Researcher: The surface this binder covers is a patch of strands and loops on a phosphoesterase from the Terrabacteria group, possibly one domain of the protein. The binder is a 73-residue minibinder.

Target: MKALIISDIHGSSYYLKKVLDNECYFDKLIILGDILYHGPRNDLPYGYNPKEVIKILNNLKTKIIAVKGNCEAYVDQMVLDFPICESSFVSMNNLDLFLTHGHLINEEHPISLPYKTIVLYGHTHIHKISEVNGNTYLNPGSVSLAKGDKINSYAILENNKITIYDLNKNVLMQYSQSIKYE

Starting binder: QSDFRLFEFLIKSGRPEFIIILSNKDAKKQAPRIIELLKENGYDLVKEDDDRYYFKHRDSDYQVIISLDPIEN

Here is the predicted structure of the unmutated complex.
């Protein structure tokens, strides 16, 4: 199974389309929050068009697993045809994934999880892979409003690997989980 | 491979809202056990829509969604 992992779209239809053009085939689209609205602390991203983002994502609704970010308004659920939840647990490719936006639970404020659970989070707009208390914390970055190195990014889960790409499909970072025999 | 203890932790911790996605045959076999755990922790089934089962907690605004992913591994 192949999953496209994106976060912090902030209403940019331009960058959403660019990522979808790069990744024309996937079984699941994981969205780690801040989908439609840019929030009071961010400028408008290039290609800000929430109505077009809604249209694109609703056409993919059966593939989407999404969590709610700090920018999600009550009315956003009314226009999105897939649930946006506070968090999600996903078992995929023999990996255990805990999905959260990262404004409450993140590498600085972790929760107790079973060994080898992978936490997918966003919020910071900074692509990152770190280890906290036996769990991997992975942020794909923002597709539209990158901070830190200012490189917009997304991730691909395929097999036992999660790879972070820039928008030119260059590999930025990679994680893989070893198989244990007991 | 999915650890039932993770489901137990999430349900008992009282997360305001989350979704559990069962994406393979082995994960789907756990659905009856997860549903029983939800009922034991004060959740009632309030809606079924496609392959999604919506549970609401009796005494809070908490909600759990169980999704049986139609795509097999």
């Amino acid at each position: 199974m192949k999953a496209l992992i994106i976060s912090d779209i902030h209403g940019s239809s331009y960058y959403l389309k660019k990522v979808l053009d790069n990744e024309c085939y996937f079984d699941k689209l994981i969205i780690l929050g801040d989908i439609l609205y840019h929030g009071p602390r961010n400028d408008l991203p290039y290609g800000y068009n929430p109505k077009e983002v809604i249209k694109i994502l609703n056409n993919l609704k059966t593939k989407i697993i999404a969590v709610k970010g700090n920018c999600e308004a009550y009315v956003d659920q009314m226009v999105l045809d897939f649930p946006i939840c506070e968090s999600s647990f996903v078992s995929m490719n023999n990996l255990d994934l805990f999905l959260t936006h990262g404004h409450l639970i993140n590498e600085e404020h972790p929760i107790s999880l079973p060994y080898k659970t992978i936490v997918l989070y966003g919020h910071t707009h900074i692509h990152k892979i770190s280890e906290v208390n036996g769990n991997t914390y992975l942020n794909p970055g923002s597709v539209s409003l990158a901070k830190g190195d200012k490189i917009n990014s997304y991730a691909i889960l395929e097999n036992n690997k999660i790879t972070i790409y820039d928008l030119n499909k260059n590999v930025l970072m990679q994680y893989s989980q070893s198989i244990k025999y007991e | 491979q999915s650890d039932f203890r993770l489901f137990e932790f999430l349900i008992k911790s009282g997360r305001p809202e989350f979704i559990i996605i069962l994406s393979n045959k082995d994960a789907k076999k756990q659905a009856p056990r997860i549903i029983e755990l939800l009922k034991e922790n004060g959740y009632d089934l309030v809606k079924e829509d496609d392959d999604r089962y919506y549970f609401k907690h009796r005494d809070s605004d908490y909600q759990v969604i169980i999704s049986l992913d139609p795509i097999e591994n």

Modeller: None of these binders has been made or assayed, so structures and outcomes alike are predictions. Each variant is compared with the template, the best design so far.

Researcher: The start has no reliable pose, so its residues have no known contacts. Do its loop mutations S2E and D69R make binding stronger or weaker?

Modeller: Weaker, by prediction. The pose stays uncertain, so contacts cannot say why.

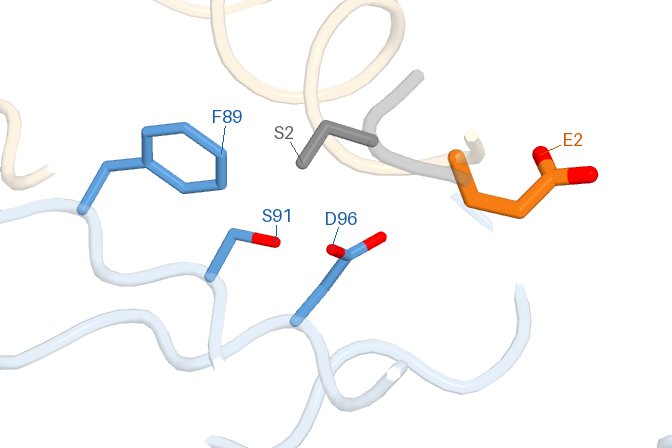
S2E near target Phe89, Ser91 and Asp96, with the old side chain gray, the new orange and target residues blue. Only one of the repeated predictions is pictured each time, with dashes for its possible hydrogen bonds; the description keeps to bonds found in a majority of the models.

Researcher: Rate L6D in the first helix, with R15Q and S23R in loops: positive, negative or null?

Modeller: Negative, most likely. There is still no dependable pose to explain it.

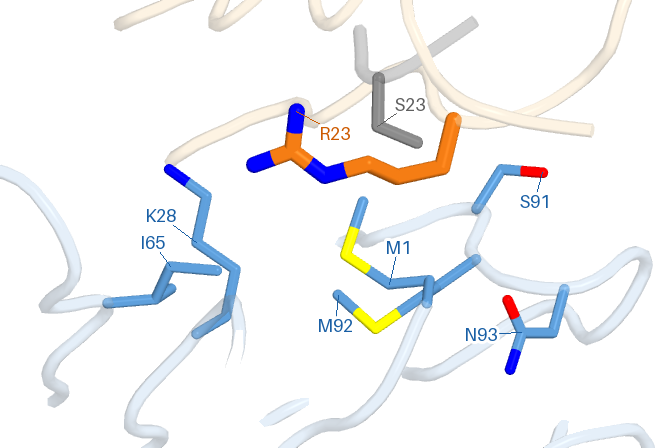
S23R near target Met1, Lys28 and Met92.

Researcher: Tag E17H in the first strand, with R15M and I71W in loops: better, worse or tie?

Modeller: A predicted tie, with placement unresolved.

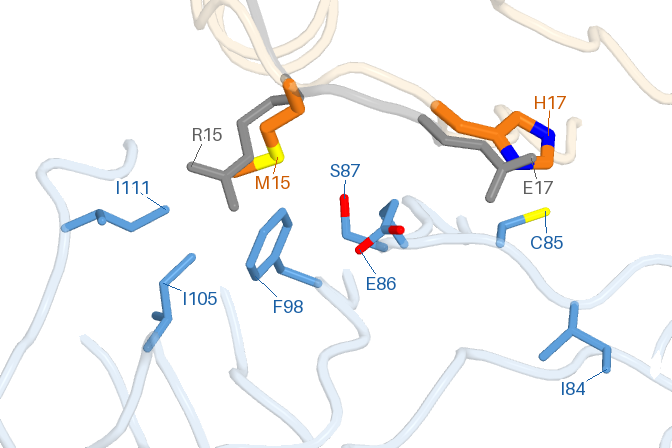
E17H and R15M near target Glu86, Ser87 and Phe98.

Researcher: Are S2N and the first-strand mutation F18H a help or a hindrance?

Modeller: Neither, as modelled, and no clear interface emerges.

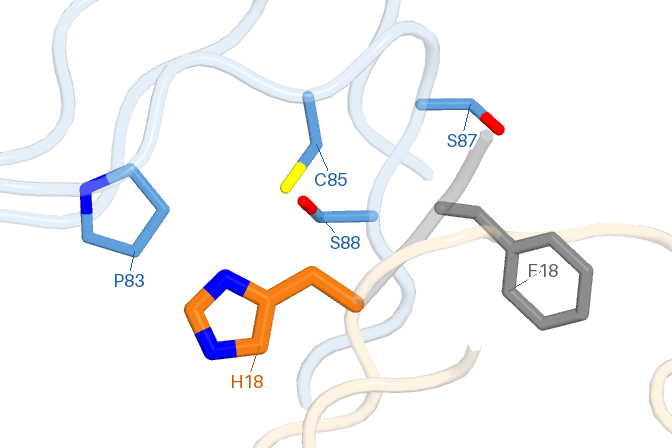
F18H near target Cys85, Ser87 and Ser88.

Researcher: Should I expect helix mutation F9L, with F18Y, to boost binding?

Modeller: No, expect little change. The pose remains unsettled.

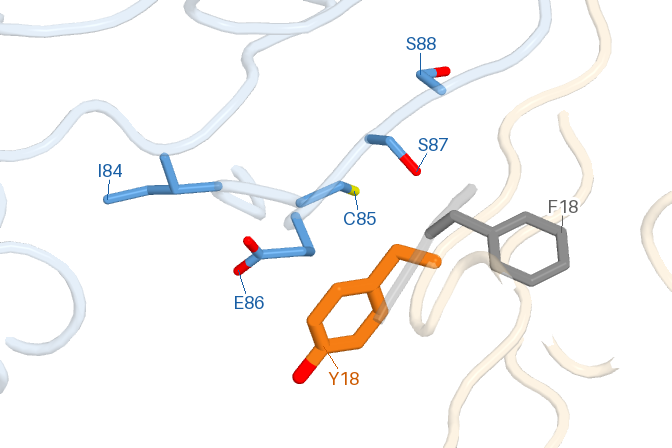
F18Y near target Cys85, Ser87 and Ser88.

Researcher: My colleague thinks E17N, I20V and S23T, in and just beyond the first strand, bind more poorly than the template. True?

Modeller: No, predicted binding is stronger, and a credible pose appears. Binder Asn17 makes backbone hydrogen bonds with target Glu86 and Ser87, and Thr23 with target Ser91, pairing strand against strand. Val20 rests on target Phe89, and Thr23 on target Met1. Removing a negative charge near target Glu86 may help, though E17H also did so in a variant that tied. All three carry forward.

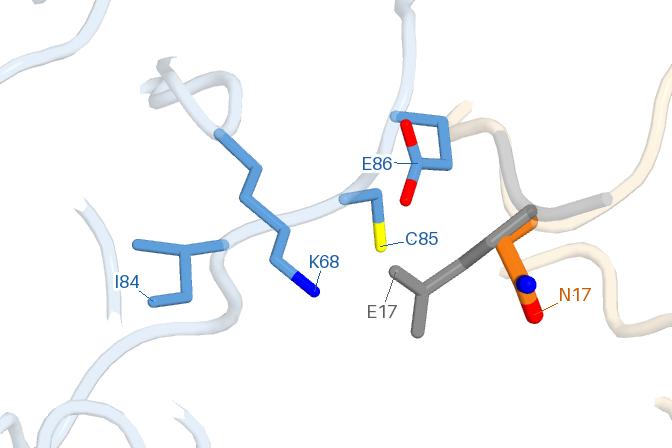
E17N near target Cys85 and Glu86.

Researcher: Binder Ile21 lies against target Ile65 and Val90, and Asp69 forms a salt bridge with target Lys28. With I21K and D69S, stronger or weaker?

Modeller: Far weaker in the prediction, and the pose is lost. Putting a charge in a hydrophobic patch and removing a salt bridge could each be costly.

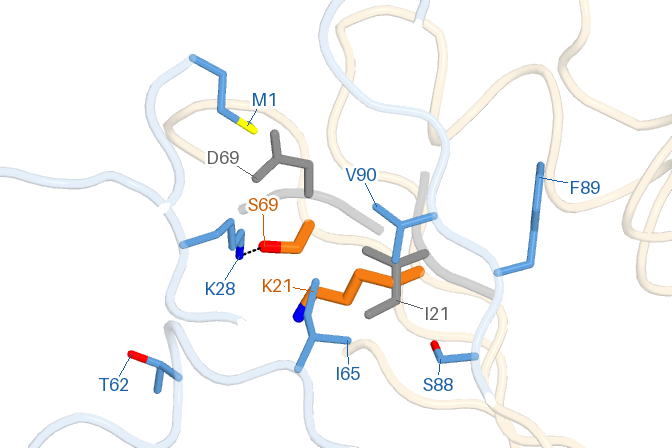
I21K and D69S with target Lys28, Ile65 and Val90.

Researcher: Binder Ser2 has no stable contact, while Thr23 meets target Met1 and Ser91. How do S2H and T23I rate?

Modeller: Null, most likely. His2 grazes target Ser91. Ile23 adds contact with target Lys28 but drops one hydrogen bond to Ser91, and binder Asn17 loses its bond to target Ser87. Gains and losses may cancel.

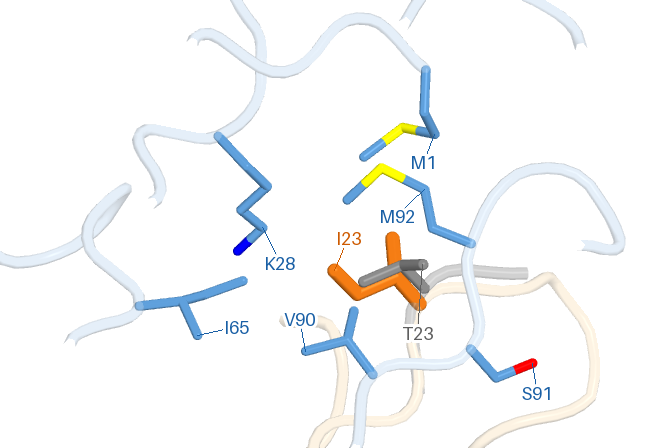
T23I with target Met1, Lys28 and Ser91.

Researcher: Next are T23A, at that same threonine, and I65L, where the binder's fourth strand touches target Pro83. Better, worse or tie?

Modeller: Worse, as computed, with no trustworthy pose. Alanine may be too small to cover target Met1, or leucine may fit its strand less well.

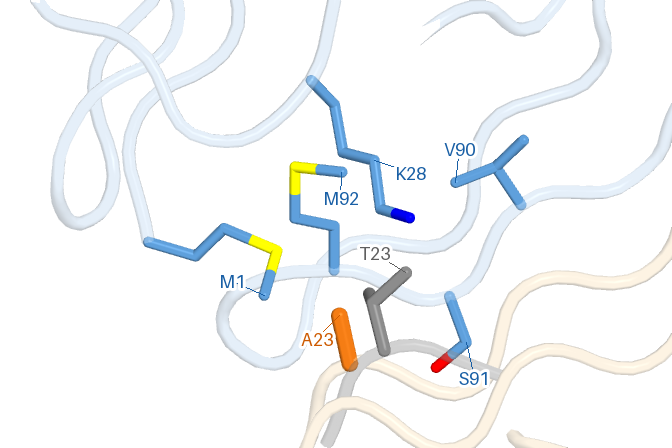
T23A near target Met1, Lys28 and Ser91.

Researcher: Binder Arg5 brushes target Pro114, and Asn17 pairs with target Glu86 and Ser87. What is your verdict on R5K with N17I?

Modeller: A predicted hindrance, leaving the pose uncertain. Isoleucine may suit the acidic neighbour less than asparagine does, but R5K could contribute.

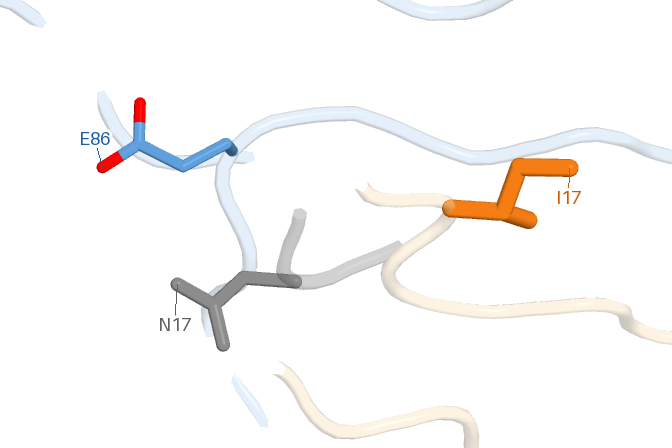
N17I beside target Glu86, with the variant laid onto the earlier design's pose.

Researcher: Binder Ile19 touches target Cys85, Ile21 touches target Ile65 and Val90, and both join the backbone pairing. Should I expect a boost from I19Q and I21V?

Modeller: Yes, a boost is likely, and both enter the template. Their contacts are unchanged. Elsewhere, binder Asn17 and Asp50 gain packing while Phe9 and Leu10 lose some, so the contacts offer no clear explanation.

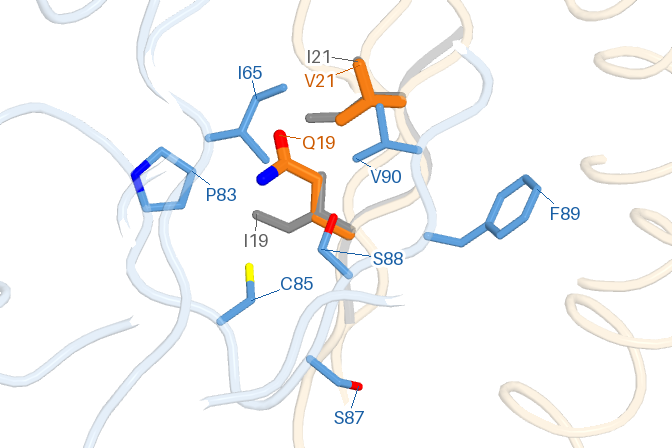
I19Q and I21V with target Ile65, Cys85 and Val90.

Researcher: Binder Leu6 sits against target Phe89, Leu113 and Pro114, and Thr23 against target Met1 and Ser91. Is my colleague right that L6I with T23L binds more poorly?

Modeller: No, it is predicted to bind more strongly, and both stay. Ile6 loses target Leu113, but Leu23 adds target Lys28 and Met92 while giving up one bond to Ser91. Binder Asn24 gains hydrogen bonds to target Ser91 and Asn93. Leucine's reach may secure this end of the strand, though its effect is not isolated.

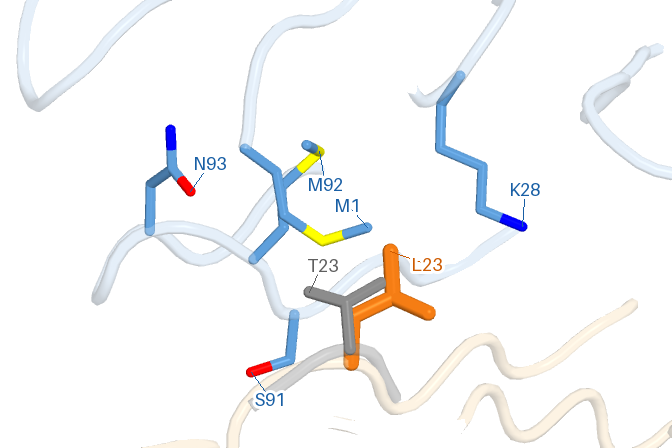
T23L with target Met1, Lys28 and Met92.

Researcher: Binder Phe7 leans on target Phe89, and Val21 on target Ile65 and Val90. Do F7N and V21F make binding stronger or weaker?

Modeller: Much weaker, by prediction. Asn7 holds no lasting contact, and binder Ser2 and Asp3 lose target Asp96 and Pro114. Phe21 keeps valine's partners. Losing the aromatic contact may loosen the helix, although crowding at position 21 is also possible.

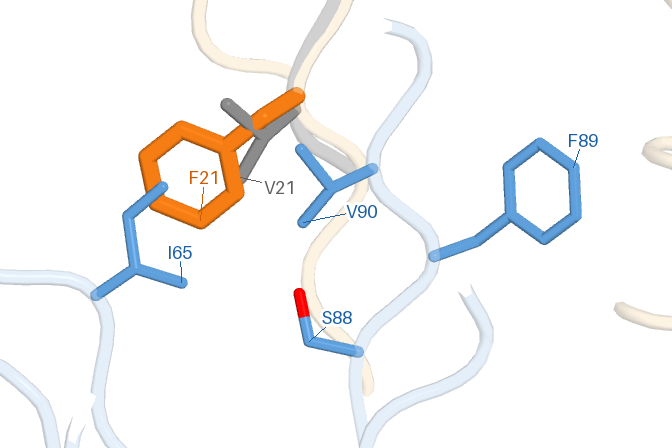
V21F with target Ile65, Phe89 and Val90.

Researcher: Binder Gln19 contacts target Cys85, and Val20 only skims target Phe89. Rate Q19I with V20I.

Modeller: Null, most likely. Ile19 adds packing with target Ser88, Ile20 still only skims Phe89, and binder Arg52 loses its hydrogen bonds to the target. The strand pairing survives, perhaps because it uses backbone atoms.

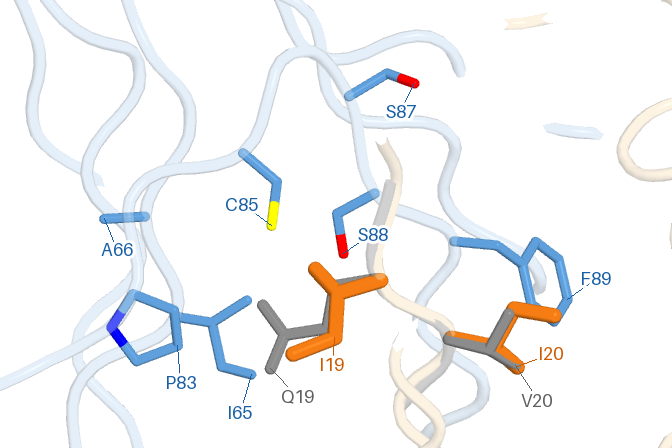
Q19I and V20I with target Cys85, Ser88 and Phe89.

Researcher: Binder Phe18 lightly touches target Cys85 and Ser87. Arg52, in the third strand, bonds to the backbone of target Lys61 and Ile64 and meets Pro83. Tag F18L with R52Q.

Modeller: Better, as modelled, so both are kept. Leu18 settles against target Ser87 and Ser88, and binder Asn17 and Phe9 gain packing. Gln52 makes no steady contact, and Asn24 loses its earlier gains. Leucine may fit the strand more snugly than the rings of phenylalanine, histidine or tyrosine, but R52Q could share the credit.

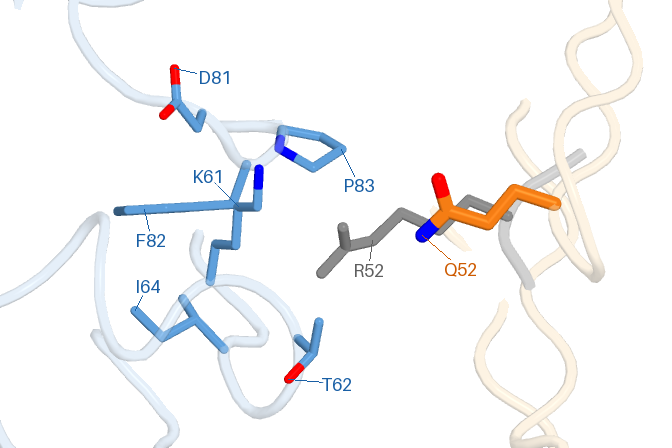
R52Q near target Lys61, Ile64 and Pro83.

Researcher: Which design is best overall?

Modeller: That last variant, which has a confident interface and far better predicted binding than the start.

Final binder: QSDFRIFEFLIKSGRPNLQVVLLNKDAKKQAPRIIELLKENGYDLVKEDDDQYYFKHRDSDYQVIISLDPIEN

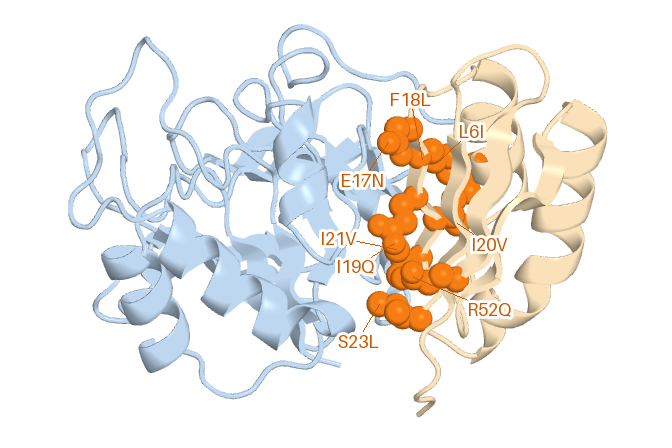
The final complex, target pale blue and binder pale orange, with side chains that differ from the start as orange spheres.

Researcher: What does this target want from a binder?

Modeller: The predictions favor backbone pairing between binder positions 17 to 23 and target Glu86 through Ser91. Along the binder's strand, they favor asparagine at 17, leucine at 18, a compact hydrophobic side chain at 21, and leucine at 23 to cover target Met1 and Met92. Position 19 accepts glutamine or isoleucine.

The binder's helix supplies hydrophobic Ile6, Phe7 and Leu10 against target Phe89, and Phe9 against target Ile111 through Pro114. Binder Ser2 hydrogen-bonds to target Asp96, Ile65 meets target Pro83, and Asp69 pairs with target Lys28.

The predictions disfavor lysine or phenylalanine at binder position 21, polar replacements at 6 or 7, alanine at 23 and losing the acid at 69. Each came with other mutations, so these cautions are inferences.